# Designing a minibinder for a Cro/Cl family regulator

The target is a Cro/Cl family transcriptional regulator from Enterobacterales.

Target sequence: METLKRYMASLSPKQKRAFAESCGTTINYLRKVMSTGSVIGPEICVQIEIQSGGAVSRQSLNPENWQRIWPELKGTESTTENNEV

Starting binder: GEAERERILDIIDIVKDKFYDLVAWGVKQVRRDASDRTVRRIYRAYDRFLRRVRRMARRAGPRLRRALYAAIRFMRRLFTSLIGEEVRKKRAQ

The two are predicted to dock like this:
């Protein structure tokens, strides 16, 4: 959740509203979940990753449960780098 | 028109950002200690914040004042709900 907070802090108020809309949600919802640490729904997590250009990963938004939601993403990051000898 | 509306929305967003920072701080305090002393401290900080927003509203023009009072109603309902929920959860542990 801290990654999302840092990303959002870099945006102007207008940009924050536009970002939330592009993710299919509202700025009030994002503020609420960032302040309480509540779980963000999986569809909105994916949109946050896409609309932030990867700056905020879906794994960082749901660090406790992302493996259950996206089991296909387990262990994939390091495998690509190992192939670049 | 549009420029005034944008300025009002920006001001409301800044007020709400500060409000949610206060909520985040309050939630963190309750998760450490849900004593009556801690809860009173959280509510005192919240009351100070709301008094500042009300003062801003009283000095504002009509459109900004309406927006600020609507924000105050929203923040009052939400703060009590979120802090109360955290206190109940912590005390049940």
């Amino acid at each position: 959740m801290e990654t999302l907070k840092r990303y959002m802090a870099s945006l102007s108020p207008k940009q924050k509203r536009a970002f939330a809309e592009s993710c299919g949600t509202t700025i009030n919802y994002l503020r609420k979940v960032m302040s309480t640490g509540s779980v963000i729904g999986p569809e909105i997590c994916v949109q946050i990753e896409i609309q932030s250009g990867g700056a905020v990963s879906r794994q960082s938004l749901n660090p406790e449960n992302w493996q259950r939601i996206w089991p296909e993403l387990k262990g994939t990051e390091s495998t690509t780098e190992n192939n670049e000898v | 028109g549009e420029a005034e509306r944008e300025r009002i929305l920006d001001i409301i967003d800044i007020v709400k950002d500060k409000f949610y920072d206060l909520v985040a701080w309050g939630v963190k305090q309750v998760r450490r200690d849900a004593s009556d002393r801690t809860v009173r401290r959280i509510y005192r900080a919240y009351d100070r914040f709301l008094r500042r927003v009300r003062r801003m509203a009283r000095r504002a023009g009509p459109r900004l004042r309406r927006a600020l009072y609507a924000a105050i109603r929203f923040m009052r309902r939400l703060f009590t709900s979120l802090i109360g929920e955290e206190v109940r959860k912590k005390r049940a542990q």

Every structure and outcome here is computed; none is measured.

## Helix 1 along target Arg17 and Arg31

What happens with the binder replacements Leu9Phe, Asp10Asn and Ala24Gln, all in helix 1?

Prediction: Modelled binding is greatly reduced, with no reliable pose. Originally, Leu9 rests against target Arg17, Asp10 forms a salt bridge with it, and Ala24 meets target Ser35. Losing the charge may matter, but so may added bulk. The starting binder remains the working design.

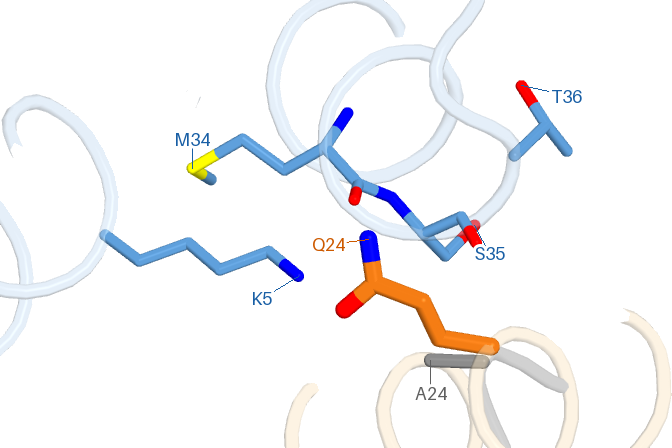
Ala24Gln overlaid on the earlier pose, with the old side chain gray, the new orange, and target Lys5, Met34, Ser35 and Thr36 blue. Dashes in these pictures mark polar contacts in a single prediction; the description keeps to bonds found in a majority of the models.

How do Asp13His and Ala24Lys fare?

Prediction: The design is far less likely to bind, and the model cannot place it confidently. Binder Asp13 touches target Pro13 and forms salt bridges with target Arg17 and Arg31. Removing that acid and adding lysine probably suits this positive surface poorly.

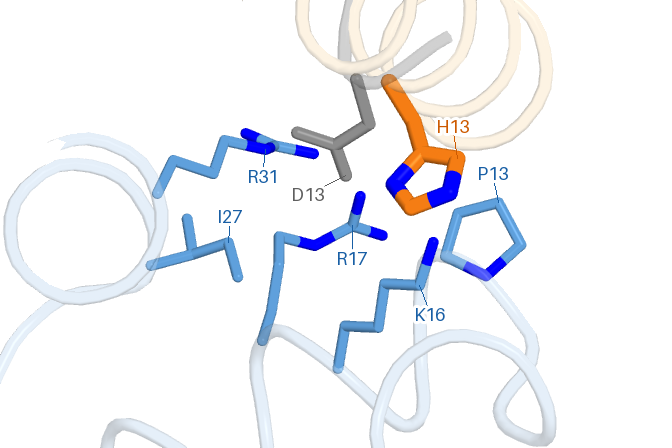
Asp13His overlaid on the earlier pose, near target Pro13, Arg17 and Arg31.

What about Leu9Phe and Asp13Gln, with Leu82Phe in helix 3?

Prediction: Computed binding is sharply reduced, leaving no dependable pose. Glutamine cannot reproduce Asp13's salt bridges, though the bulkier phenylalanines could also disturb packing against target Arg17 and Thr36.

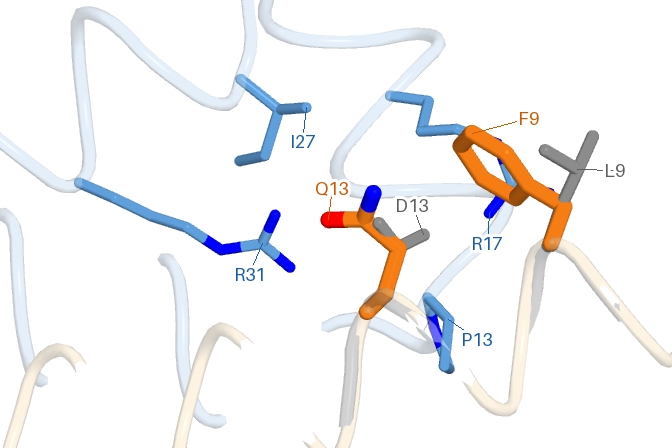
Asp13Gln and Leu9Phe overlaid on the earlier pose, near target Arg17 and Arg31.

What follows from Leu9Gln and Tyr20Phe in helix 1, with Leu78Glu in helix 3?

Prediction: Modelled binding is improved, and this becomes the working design. Gln9 still lies against target Arg17, and Phe20 keeps tyrosine's contacts with target Arg31, Lys32 and Ser35. Glu78 grazes target Lys32, where leucine had no lasting contact. Binder Leu82 now also meets that lysine, and binder Glu6 pairs with target Lys14. Added negative charge may help, but no replacement is isolated.

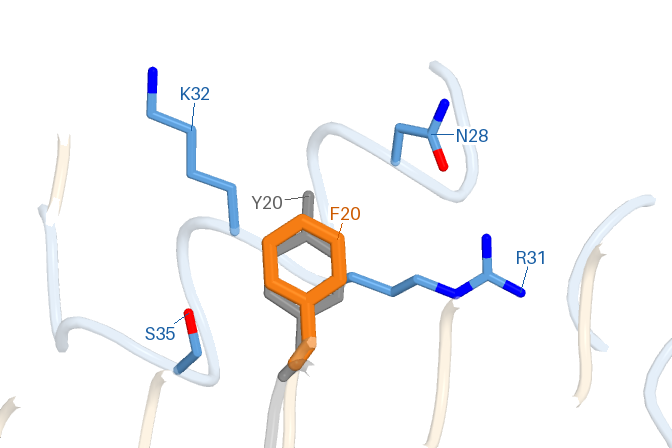
Tyr20Phe beside target Asn28, Arg31, Lys32 and Ser35.

## The middle of helix 1 and its surroundings

What do Lys16Leu and Phe20Tyr do?

Prediction: Computed binding is essentially unchanged, so neither is kept. Binder position 16 still leans on target Arg31, and either ring covers target Arg31, Lys32 and Ser35, suggesting that the hydroxyl matters little.

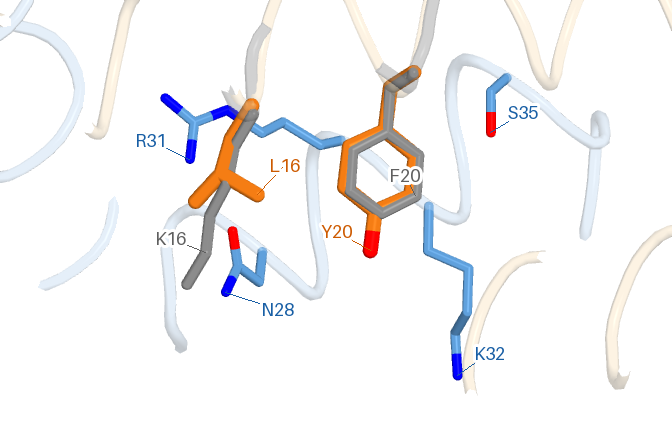
Phe20Tyr and Lys16Leu beside target Asn28, Arg31, Lys32 and Ser35.

How does the binder respond to Ile11Thr and Lys16Met?

Prediction: By the model it is more likely to bind, and both join the working design. Position 11 makes no lasting target contact either way, and methionine lies against target Arg31 as lysine did. Binder Phe20 gains a backbone hydrogen bond to target Ser35, while binder Asp13 loses one to target Arg31 and binder Asp17 loses its salt bridge to target Lys16. These mixed changes leave the gain unexplained, as does charge removal, since leucine also achieved that.

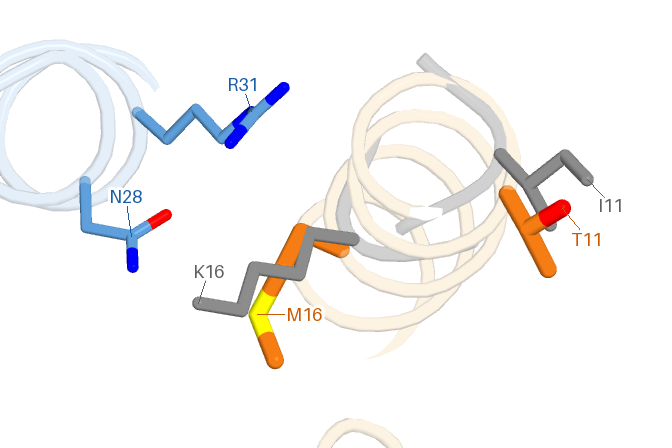
Lys16Met and Ile11Thr, with target Asn28 and Arg31.

What comes of Val15Ala, with Tyr46Phe in helix 2?

Prediction: Modelled binding is about the same, and neither is adopted. Neither position steadily touches the target, before or after.

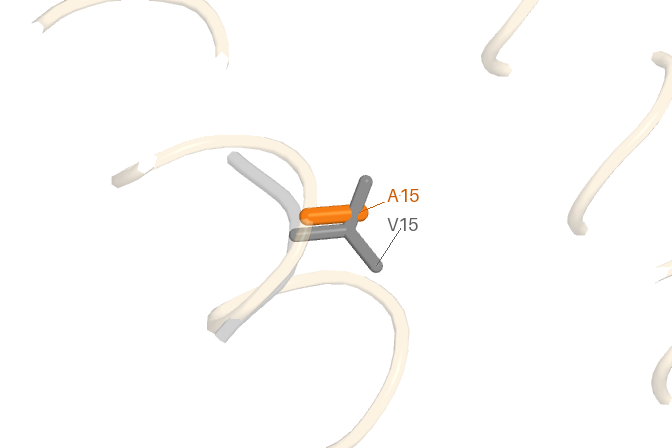
Val15Ala, with no target residue near enough to show.

What is the effect of Met16Leu and Ala24Glu?

Prediction: The model finds binding about as likely, so the working design stands. Leucine preserves the contact with target Arg31, and binder Asp17 regains its bridge to target Lys16. Glu24 still meets target Ser35 and pairs with target Lys5, but approaches target Glu2; attraction and repulsion may cancel.

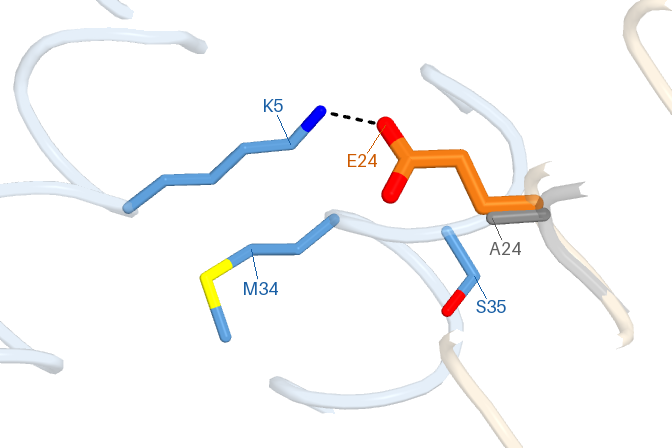
Ala24Glu beside target Lys5, Met34 and Ser35.

## Around target Lys32, Ser35 and Thr36

How do the helix 1 replacements Gln9Asp and Arg31Ser fare?

Prediction: Computed binding is reduced. Asp9 only brushes target Arg17, where glutamine made fuller contact, and serine loses binder Arg31's hydrogen bond to the backbone of target Thr36. Both new side chains may be too short.

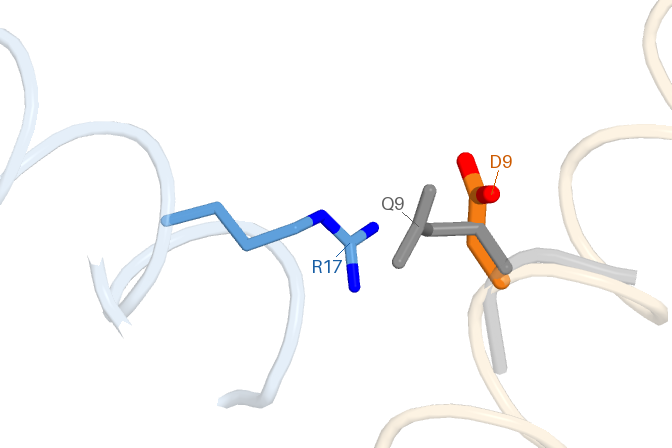
Gln9Asp beside target Arg17.

What happens with Ala24Thr and Leu82Lys?

Prediction: Binding becomes far less likely in the model, which finds no trustworthy pose. Leu82 sat against target Lys32 and Thr36, where a lysine could be repelled. Branched threonine might also crowd target Ser35.

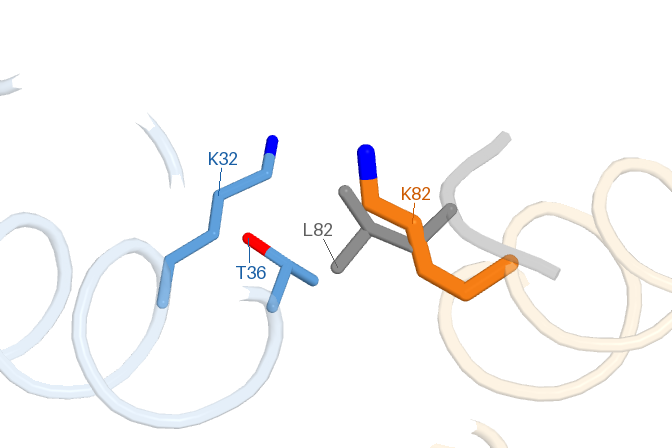
Leu82Lys beside target Lys32 and Thr36.

What about Met16Thr, Phe20Asp and Leu82Ser?

Prediction: Expected binding is greatly reduced, and the pose is uncertain. Together the old side chains covered target Arg31, Lys32, Ser35 and Thr36. Arginine and lysine have long hydrocarbon stems, which small polar residues probably cover poorly.

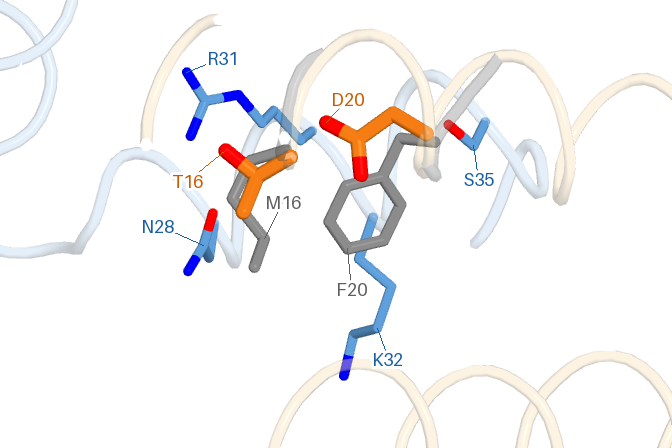
Phe20Asp and Met16Thr overlaid on the earlier pose, near target Arg31, Lys32 and Ser35.

What do Gln9Asp, Phe20Tyr and Val27Arg do along helix 1?

Prediction: Modelled binding is much reduced. Asp9 again only skims target Arg17, although binder Asp10 gains a bridge to it. Tyr20 keeps the ring contacts but loses the backbone hydrogen bond to target Ser35. Arg27 presses against target Thr36, which valine hardly reached. Binder Val23, Arg31 and Phe74 lose their respective contacts with target Ser35, Thr36 and Asn28, perhaps because the larger arginine shifts the fit.

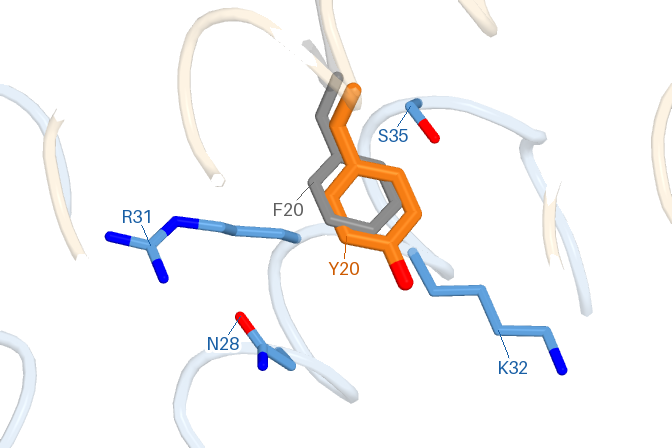
Phe20Tyr beside target Asn28, Arg31, Lys32 and Ser35.

## The acids of helix 1 and the face of helix 3

What follows from Gln9Asp, Asp17Trp and Phe20Gln?

Prediction: By the model, this design is far less likely to bind and has no clear placement. Besides shortening position 9 near target Arg17, it removes both Asp17's salt bridge to target Arg31 and the ring against that arginine. Any of these could contribute.

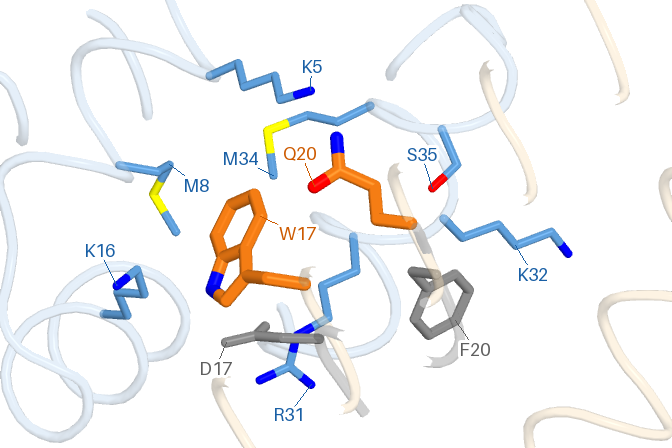
Phe20Gln and Asp17Trp near target Lys16, Arg31, Lys32 and Ser35.

How do Asp13Asn and Val27Thr fare?

Prediction: Computed binding is greatly reduced, without a reliable pose. Both replacements roughly preserve shape, and Val27 only grazed target Thr36. The likelier cause is losing the charge that links Asp13 to target Arg17 and Arg31.

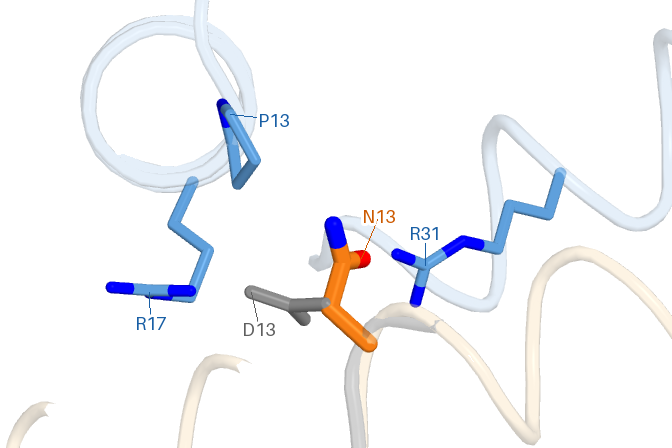
Asp13Asn overlaid on the earlier pose, near target Pro13, Arg17 and Arg31.

What is the effect of Glu6Arg and Leu82Ser?

Prediction: Modelled binding is reduced. Arg6 loses glutamate's faint contact with target Lys14, and Ser82 scarcely reaches target Lys32 and Thr36, which leucine covered. Binder Glu78 gains packing and a salt bridge with target Lys32, apparently without compensating.

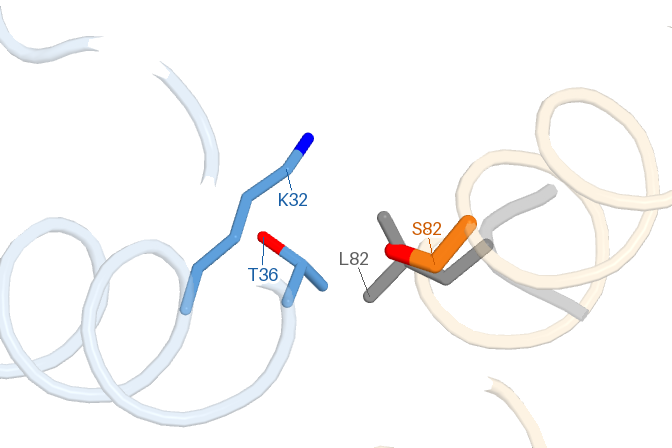
Leu82Ser beside target Lys32 and Thr36.

What comes of Asp13Tyr and Asp17Tyr?

Prediction: Expected binding is sharply reduced, and no convincing pose emerges. Both aspartates paired with target Arg31, and Asp13 also with target Arg17. Rings can stack on arginine, but here they seem a poor substitute for charge.

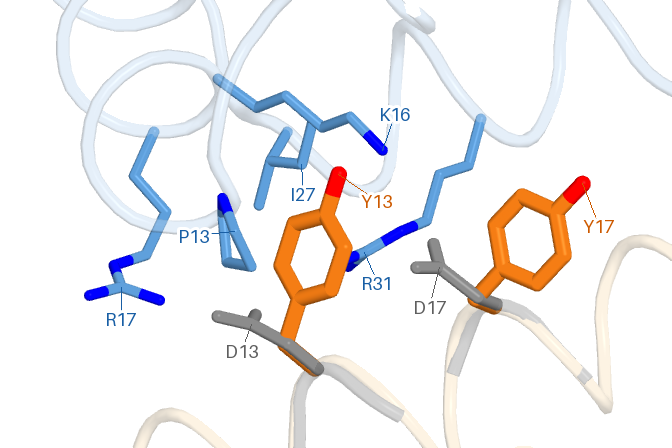
Asp13Tyr and Asp17Tyr overlaid on the earlier pose, near target Lys16, Arg17 and Arg31.

What happens with Phe19Ala in helix 1 and Phe74Glu in helix 3?

Prediction: Computed binding is improved, and both enter the working design. Position 19 has no lasting target contact either way. Glu74 hydrogen-bonds to target Asn28, where phenylalanine simply rested. Binder Asp10 gains contact with target Pro13 and a bridge to target Arg17. Binder Asp13 recovers its backbone hydrogen bond to target Arg31, while Phe20 loses its own to target Ser35. A polar partner may suit Asn28 better, though the two replacements are not separated.

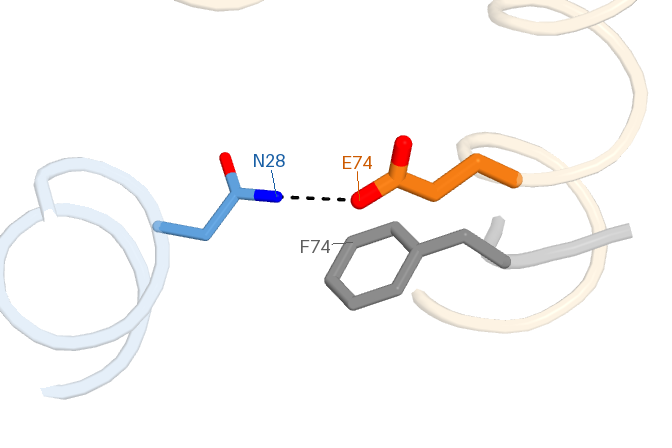
Phe74Glu beside target Asn28.

## The whole interface

The best design carries Leu9Gln, Ile11Thr, Lys16Met, Phe19Ala, Tyr20Phe, Phe74Glu and Leu78Glu. Its predicted binding is greatly improved over the start, with a confidently modelled interface.

Final binder: GEAERERIQDTIDIVMDKAFDLVAWGVKQVRRDASDRTVRRIYRAYDRFLRRVRRMARRAGPRLRRALYAAIREMRREFTSLIGEEVRKKRAQ

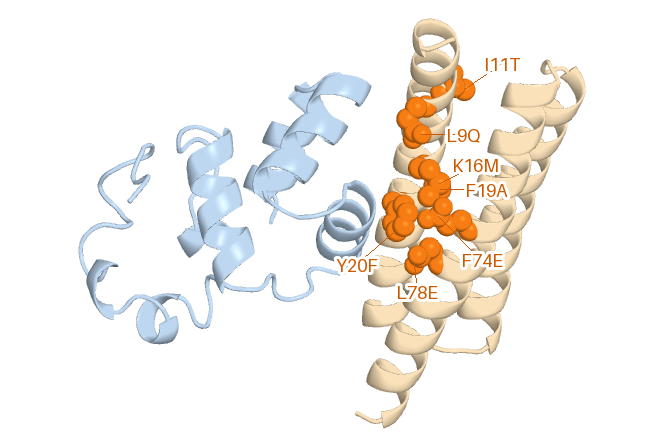
The final complex, with the target pale blue, the binder pale orange and side chains that differ from the start as orange spheres.

The predictions favor acids along binder helix 1: above all Asp13, facing target Arg17 and Arg31, and Asp17, facing target Lys16 and Arg31, supported by binder Glu6 and Asp10. Alongside them, they favor an aromatic ring at position 20, methionine or leucine at 16, and Leu82 against target Thr36. Binder Val23 and Ala24 cover target Ser35, while binder Gln9, Arg31, Glu74 and Glu78 supply polar side chains long enough to reach target Arg17, Thr36, Asn28 and Lys32, respectively.

The predictions disfavor designs that neutralize the central aspartates, remove the ring at 20, shorten position 9 or 31, or put arginine at 27 or lysine or serine at 82. Because replacements always come in groups, these preferences for individual positions remain inferences.